The binder covers a mostly helical patch, edged by strands and a loop, on the surface of YjhB, a NUDIX-family ADP-ribose pyrophosphatase from Piscibacillus halophilus. All structures here are predicted, and every verdict on binding is computed from their interfaces rather than measured.

Target sequence: MHIRNSIKAIIIQNHHILLTKNNDGHEFYLCPGGGQDFAESFHETLKRECLEEAGAKVDAGELLFVREYIEDRDGKPGQHAVECYFHCHLLDSQLLEPTEPDKYQVDVEWVPFERLELIHMYPTKLKDYLLQYIKGEPSPVYLGNIN

Starting binder, a minibinder of 68 residues: MKLTEEEKAEIGRRLREAPVESLSEADRIENEVYADLEGRGVDDPGAYATVFDALADLYKRADAAESQ

This is the structural model for those sequences.
């Protein structure tokens, strides 16, 4: 079992955030992004994953958050990831068709910040930090093992 | 530009009273409100906080309307 680096994009435009909509029997939303390939930098991963999952051409900005995902499956180790969340700038307002949507991905959606409390997003606690960020309020960069 | 407390209250009241039957309708209203504030040069954090709270209520009502 290896610790996976997962690089996620926070893409904000016109008071909306770009999220993937997923359904594995229940609806949930994620920031676009995914696993870092061998020999990729974080920015290269962001550009590739955003294009593949959301059809989004991005330029990476600041690192906003780092969280750990340490899954415990009934007292046994599960998945283990380090997730890095970058503010990203959309280079072209027109999204392309995603070429490599995630397993449960059913759509790519611009979600207004005012709906964040109404949707189910993983990690759930990221909603609070996103709302702090858009309000210009301070938040820690390292969030710990949150969900 | 700063809005008075009375101006903030009026914007909030209008959003709370706005009829809404769908998320698409809520998106339209949200876009119009932000376009108005930005076009007037409003940079008052209190104004944006008031509008955010009222829009969150609008979206809650819109979501409920779509679930009917």
């Amino acid at each position: 079992m290896h610790i996976r680096n997962s690089i996620k994009a926070i893409i904000i435009q016109n008071h909306h955030i770009l999220l993937t909509k997923n359904n594995d029997g229940h609806e949930f939303y994620l920031c676009p992004g995914g696993g870092q390939d061998f020999a990729e930098s974080f920015h290269e991963t962001l550009k590739r994953e955003c294009l593949e999952e959301a059809g989004a051409k991005v330029d990476a900005g600041e690192l906003l958050f780092v969280r750990e995902y340490i899954e415990d499956r009934d007292g046994k180790p599960g998945q283990h990831a380090v997730e890095c969340y970058f503010h990203c700038h959309l280079l072209d307002s027109q999204l392309l068709e995603p070429t490599e949507p995630d397993k449960y991905q059913v759509d790519v959606e611009w979600v207004p910040f005012e709906r964040l409390e109404l949707i189910h997003m993983y990690p759930t606690k990221l909603k609070d930090y996103l709302l702090q960020y858009i309000k210009g309020e301070p938040s820690p960069v390292y969030l710990g093992n949150i969900n | 530009m700063k809005l008075t407390e009375e101006e903030k209250a009026e914007i909030g009241r209008r959003l709370r009273e706005a009829p809404v039957e769908s998320l698409s309708e809520a998106d339209r209203i949200e876009n119009e409100v932000y376009a108005d504030l930005e076009g007037r040069g409003v940079d008052d954090p209190g104004a944006y906080a008031t509008v955010f709270d009222a829009l969150a209520d609008l979206y809650k009502r819109a979501d409920a309307a779509e679930s009917q």

The binder meets the target with its second and third helices. Below, H15, H16 and all residues numbered above 100 belong to the target, and the rest to the binder. Each candidate is made from, and compared with, the reference: the best design so far, initially the starting binder.

Does L55H improve the predicted fit to the target?

Result: No, predicted binding worsens greatly. L55, on the third helix, rests against the target's E114, and with histidine there the binder finds no reliable placement. A polar, rigid ring probably cannot stand in for the compact, nonpolar leucine.

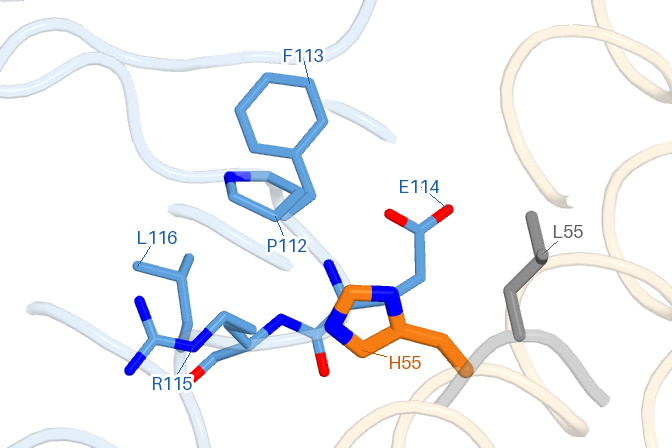
L55H, laid onto the reference pose near the target's F113, E114 and R115, with the old side chain gray, the new one orange and target residues blue. Only one of the repeated predictions is pictured each time, with dashes for its possible hydrogen bonds; some don't hold up in repeat predictions, and the text doesn't count them.

Would ordering N31H be expected to give me a better binder?

Result: No, a roughly equivalent one in the prediction. N31, on the second helix, only grazes the target's H16, and histidine makes no lasting contact, so little is lost or gained. The reference stays.

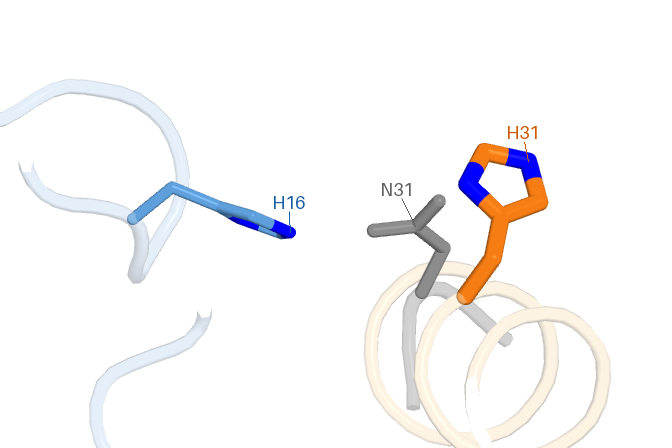
N31H and the target's H16.

Could you tell me whether Y34F+F52Y is predicted to weaken or strengthen binding?

Result: It is predicted to be much weaker, and no dependable pose emerges. In the reference, Y34 lies against the target's H15 and E114 and hydrogen-bonds to E114, while F52 sits against F113, E114 and L131. The pair removes a bonding hydroxyl from the first ring and adds a hydroxyl to the second, in largely nonpolar surroundings. Either could be responsible.

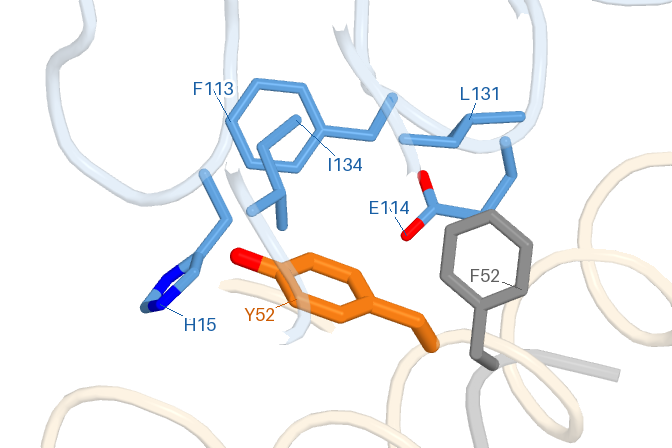
F52Y with the target's H15, F113, E114, L131 and I134.

Would Y59H be a stronger or a weaker candidate in the model?

Result: Far weaker, the model suggests. Y59, on the third helix, spreads across the target's P112, E114 and R115, whereas the histidine variant has no trustworthy pose. The smaller, more polar ring may cover the proline and the carbon stems of the charged residues poorly.

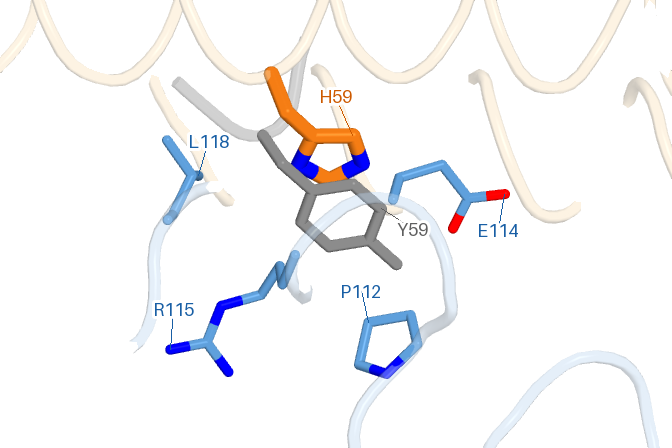
Y59H beside the target's P112, E114, R115 and L118.

What does E38D+Y59R do to predicted affinity?

Result: It reduces it sharply, leaving the binder's placement uncertain. Aspartate shortens the side chain that hydrogen-bonds to the target's H15, and arginine replaces a packing ring with a positive charge next to the target's R115. Both are plausible costs, and this candidate does not separate them.

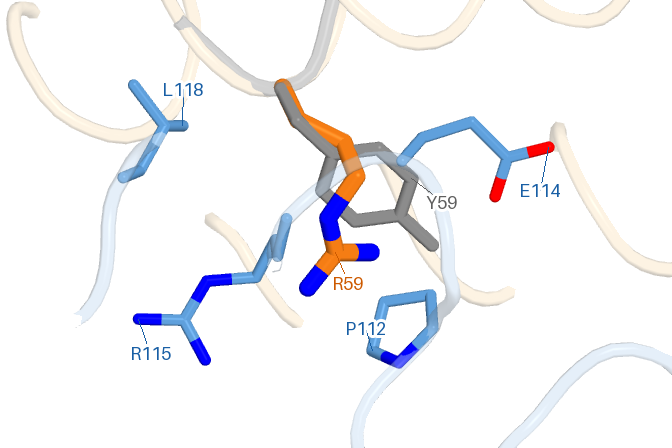
Y59R, laid onto the reference pose, with the target's P112, E114, R115 and L118.

Does Y59L make the modelled interface more complementary?

Result: No, predicted binding worsens. Leucine keeps the target's E114 and R115 but trades P112 for L118, and the binder shifts. D27 gains a salt bridge to R115 and E30 settles against E114 and R115, but L23 leaves R115, and both Y34 and E38 lose H15. Nonpolar character alone seems insufficient at position 59; shape appears to matter too.

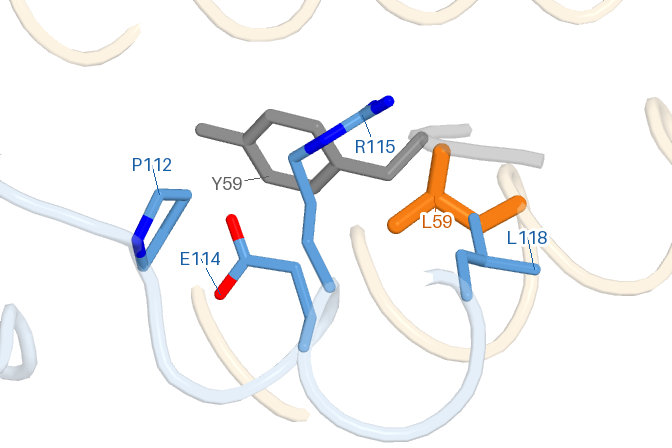
Y59L among the target's P112, E114, R115 and L118.

If I ordered E38D+D63E, should I expect a better binder?

Result: No, the prediction is a worse one. Lengthening D63 on the third helix turns a glancing contact with the target's R115 into a salt bridge, while shortening E38 on the second loses the hydrogen bond to H15. The new bridge may be worth less than the lost bond, though neither edit is tested alone.

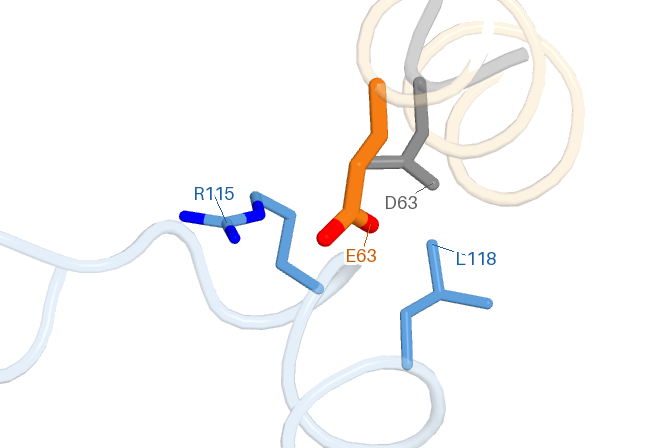
D63E with the target's R115 and L118.

I wonder, does E30M+D53A make for a weaker or a stronger binder in the prediction?

Result: A weaker one is predicted. E30, on the second helix, sits close to the like-charged E114 of the target. Methionine removes that charge and lies against H16 and P112, while position 53 has no stable target contact before or after. These contacts do not explain the decline.

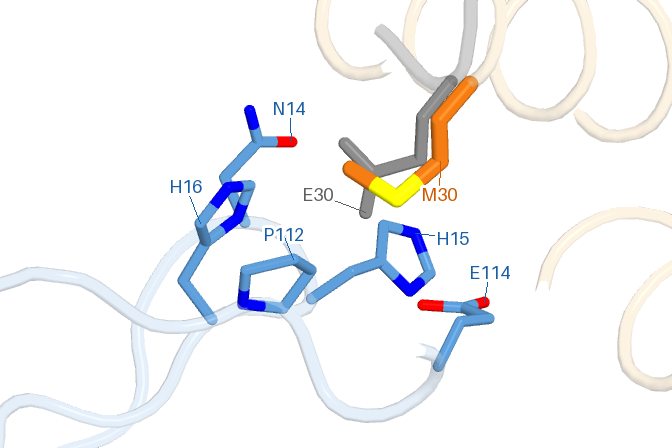
E30M near the target's H15, H16, P112 and E114.

Is E30I a stronger or a weaker candidate for modelled binding?

Result: Weaker, going by the model. Isoleucine contacts the target's P112 and E114, and K60 gains a salt bridge to E117, but L23 comes away from R115. Removing the charge is evidently not enough here. Isoleucine branches right next to the backbone, which may be awkward at this helical position.

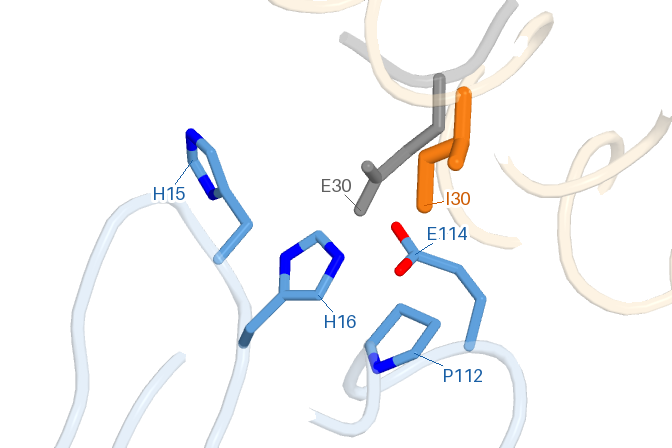
E30I beside the target's H15, H16, P112 and E114.

How does E30A+Y59M affect computed affinity?

Result: Computed affinity falls steeply, and no convincing pose remains. Alanine removes the charge near the target's E114 but offers little to pack with, and methionine puts a flexible chain where a ring covered P112, E114 and R115. Losing the ring is a likely cause, given the earlier edits at 59, though alanine may contribute.

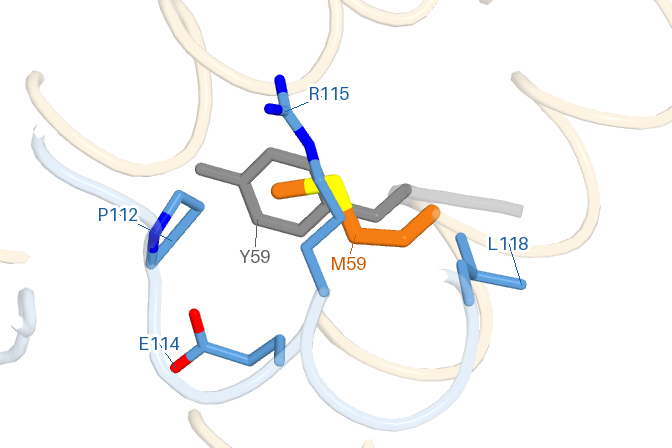
Y59M with the target's P112, E114, R115 and L118.

Does N31R+Y59F improve predicted complementarity with the target?

Result: Yes, predicted binding improves greatly, and this candidate becomes the reference. Where asparagine only brushed the target's H16, the longer arginine lies against it and forms a hydrogen bond. F59 keeps tyrosine's contacts with P112, E114 and R115, so these do not need the hydroxyl. Elsewhere, D27 hydrogen-bonds to H16, Y48 meets H15 and K60 forms a salt bridge with E117, while L23 leaves R115. The credit belongs to the pair.

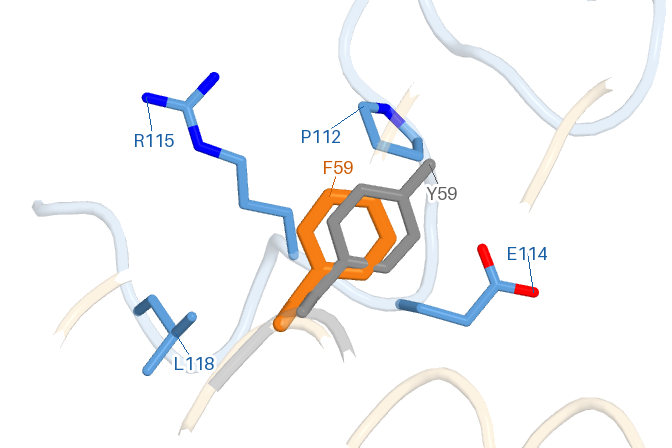
Y59F beside the target's P112, E114, R115 and L118.

Would ordering T50V+A56V get me a better binder, as predicted?

Result: Yes, a better one by the prediction, and it is the new reference. On the third helix, A56 hardly reaches the target's E114, while valine sits against it, plausibly filling a small gap. Y48 loses its contact with H15. Position 50 makes no persistent target contact as either residue, so V56 is the more direct explanation, but an indirect effect of V50 is possible.

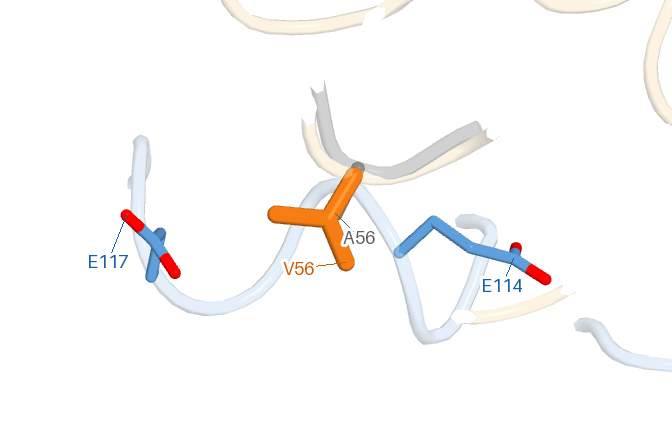
A56V with the target's E114 and E117.

Might you tell me whether R31E+S67A is predicted to bind more weakly or more strongly?

Result: More weakly, according to the model. Glutamate at 31 only skims the target's H16, giving up arginine's packing and hydrogen bond, and E30 loses the packing it has against E114 in the reference. Position 67, near the binder's end, has no regular target contact either way, which points to the loss of arginine as the likely cause.

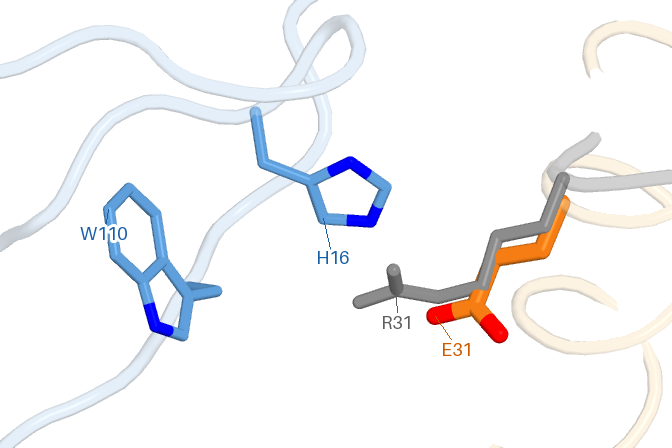
R31E near the target's H16 and W110.

Would the model make Y34W+F52Y a stronger or a weaker candidate?

Result: Much weaker, it seems from the model. W34 keeps the target's H15 and a hydrogen bond to E114, but no longer packs against E114. Y52 touches the same residues as phenylalanine did. D27 and R31 lose their hydrogen bonds to H16, while E30 moves off E114 to bond with H16 and contact P112. The larger side chains may unsettle the second helix. Both candidates containing F52Y fare badly, but both also alter Y34.

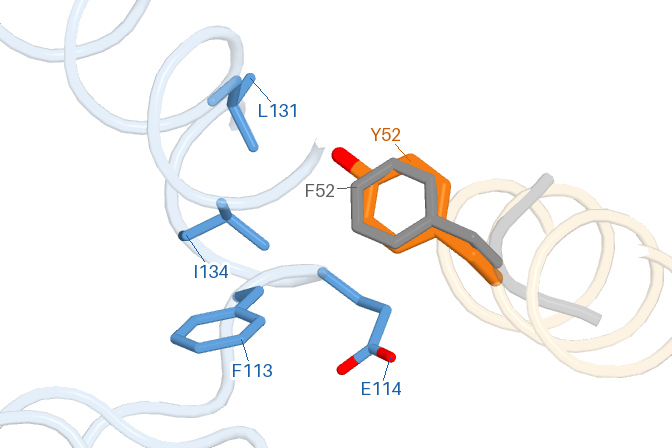
F52Y among the target's F113, E114, L131 and I134.

A basic question: what does E30H do to predicted affinity?

Result: It leaves predicted affinity about where it was. Histidine replaces the like-charge pairing with a hydrogen bond to the target's E114 and lies against H15 and P112. L23 also meets R115, and K60 meets L118. Why these additions bring no net gain is unclear from the contacts, and the reference keeps E30.

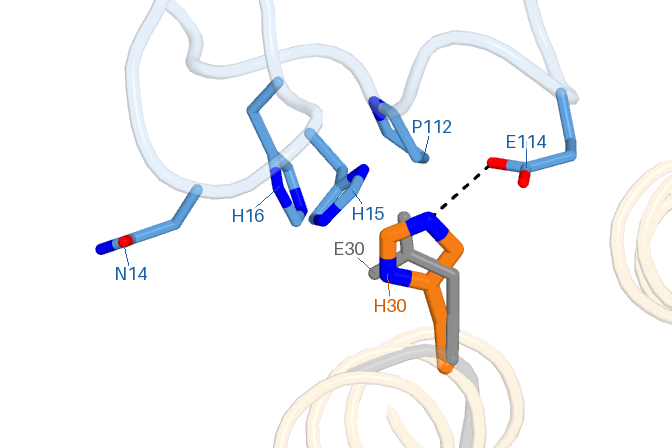
E30H beside the target's H15, H16, P112 and E114.

Does V56A+F59Y improve the modelled fit at the interface?

Result: No, predicted binding worsens greatly. Both edits restore starting residues. Alanine again scarcely reaches the target's E114, while tyrosine has the same partners as phenylalanine. Y48 regains H15, but E30 loses its packing on E114, and D27 and R31 lose their hydrogen bonds to H16. R31 therefore seems to need support from V56, F59 or both.

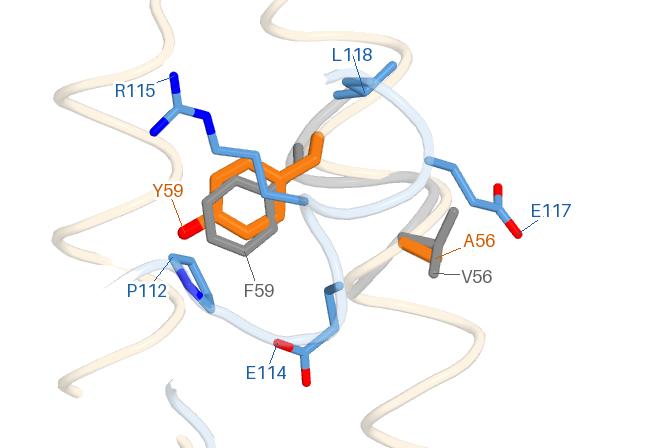
V56A+F59Y with the target's P112, E114, R115, E117 and L118.

Should I expect a better binder from ordering E38Q+V56Y?

Result: No, a far worse one is predicted, with no well-defined pose. Glutamine keeps the length of E38 but removes the charge facing the target's H15. Tyrosine is much bulkier than the valine against E114 and may simply not fit. Their separate effects are unknown.

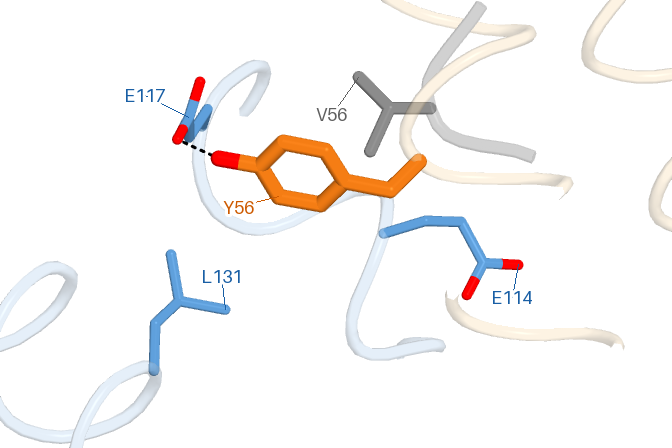
V56Y near the target's E114, E117 and L131.

Could you say whether E30L is predicted to weaken or strengthen binding?

Result: It is predicted to strengthen it, and L30 joins the reference. Leucine removes the negative charge beside the target's E114, keeps the packing there and adds contact with P112. Isoleucine reaches the same residues yet fares worse. Leucine's branch lies farther from the backbone and may fit more easily, but isoleucine is tested only in the starting binder, so the surrounding edits could also account for the difference.

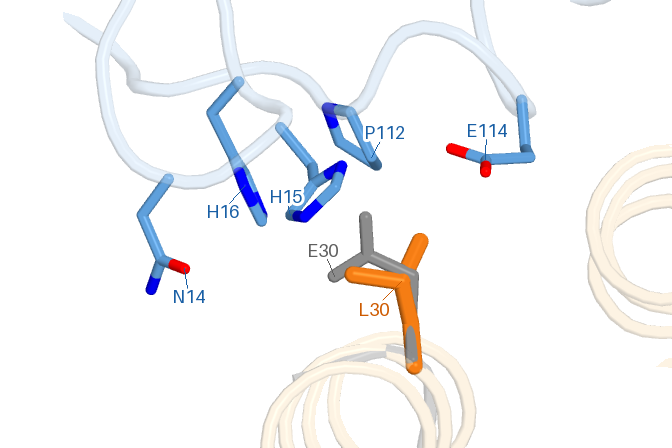
E30L beside the target's H15, H16, P112 and E114.

The best design overall carries E30L+N31R+T50V+A56V+Y59F. It is predicted to bind far better than the starting binder, and its interface is modelled with confidence.

Final sequence: MKLTEEEKAEIGRRLREAPVESLSEADRILREVYADLEGRGVDDPGAYAVVFDALVDLFKRADAAESQ

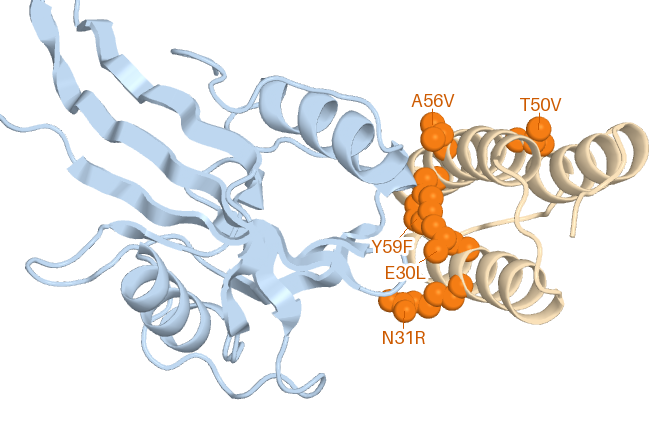
The whole final complex, with the target pale blue, the binder pale orange and the side chains that differ from the start as orange spheres.

The predictions favor a binder that surrounds the target's E114 with closely fitting, mostly nonpolar side chains: leucine at 30 and 55, valine at 56, and phenylalanine at 52 and 59. F52 also reaches the target's F113 and L131, and F59 covers P112 and R115. Around this core they favor polar partners with enough reach: Y34 bonding to E114, E38 to H15, D27 and R31 to H16, and K60 pairing with E117. Support for several of these choices comes only from paired edits, and D27 and K60 are never varied.

The predictions disfavor histidine at 55 and anything tried at 59 that lacks a six-membered aromatic ring. Within paired edits, they also count against replacing Y34 or E38, tyrosine at 52 or 56, and glutamate at 31. Neither removing a like charge nor adding a salt bridge guarantees a predicted gain; the favored designs combine snug packing around the target's E114 with intact hydrogen bonds to H15 and H16.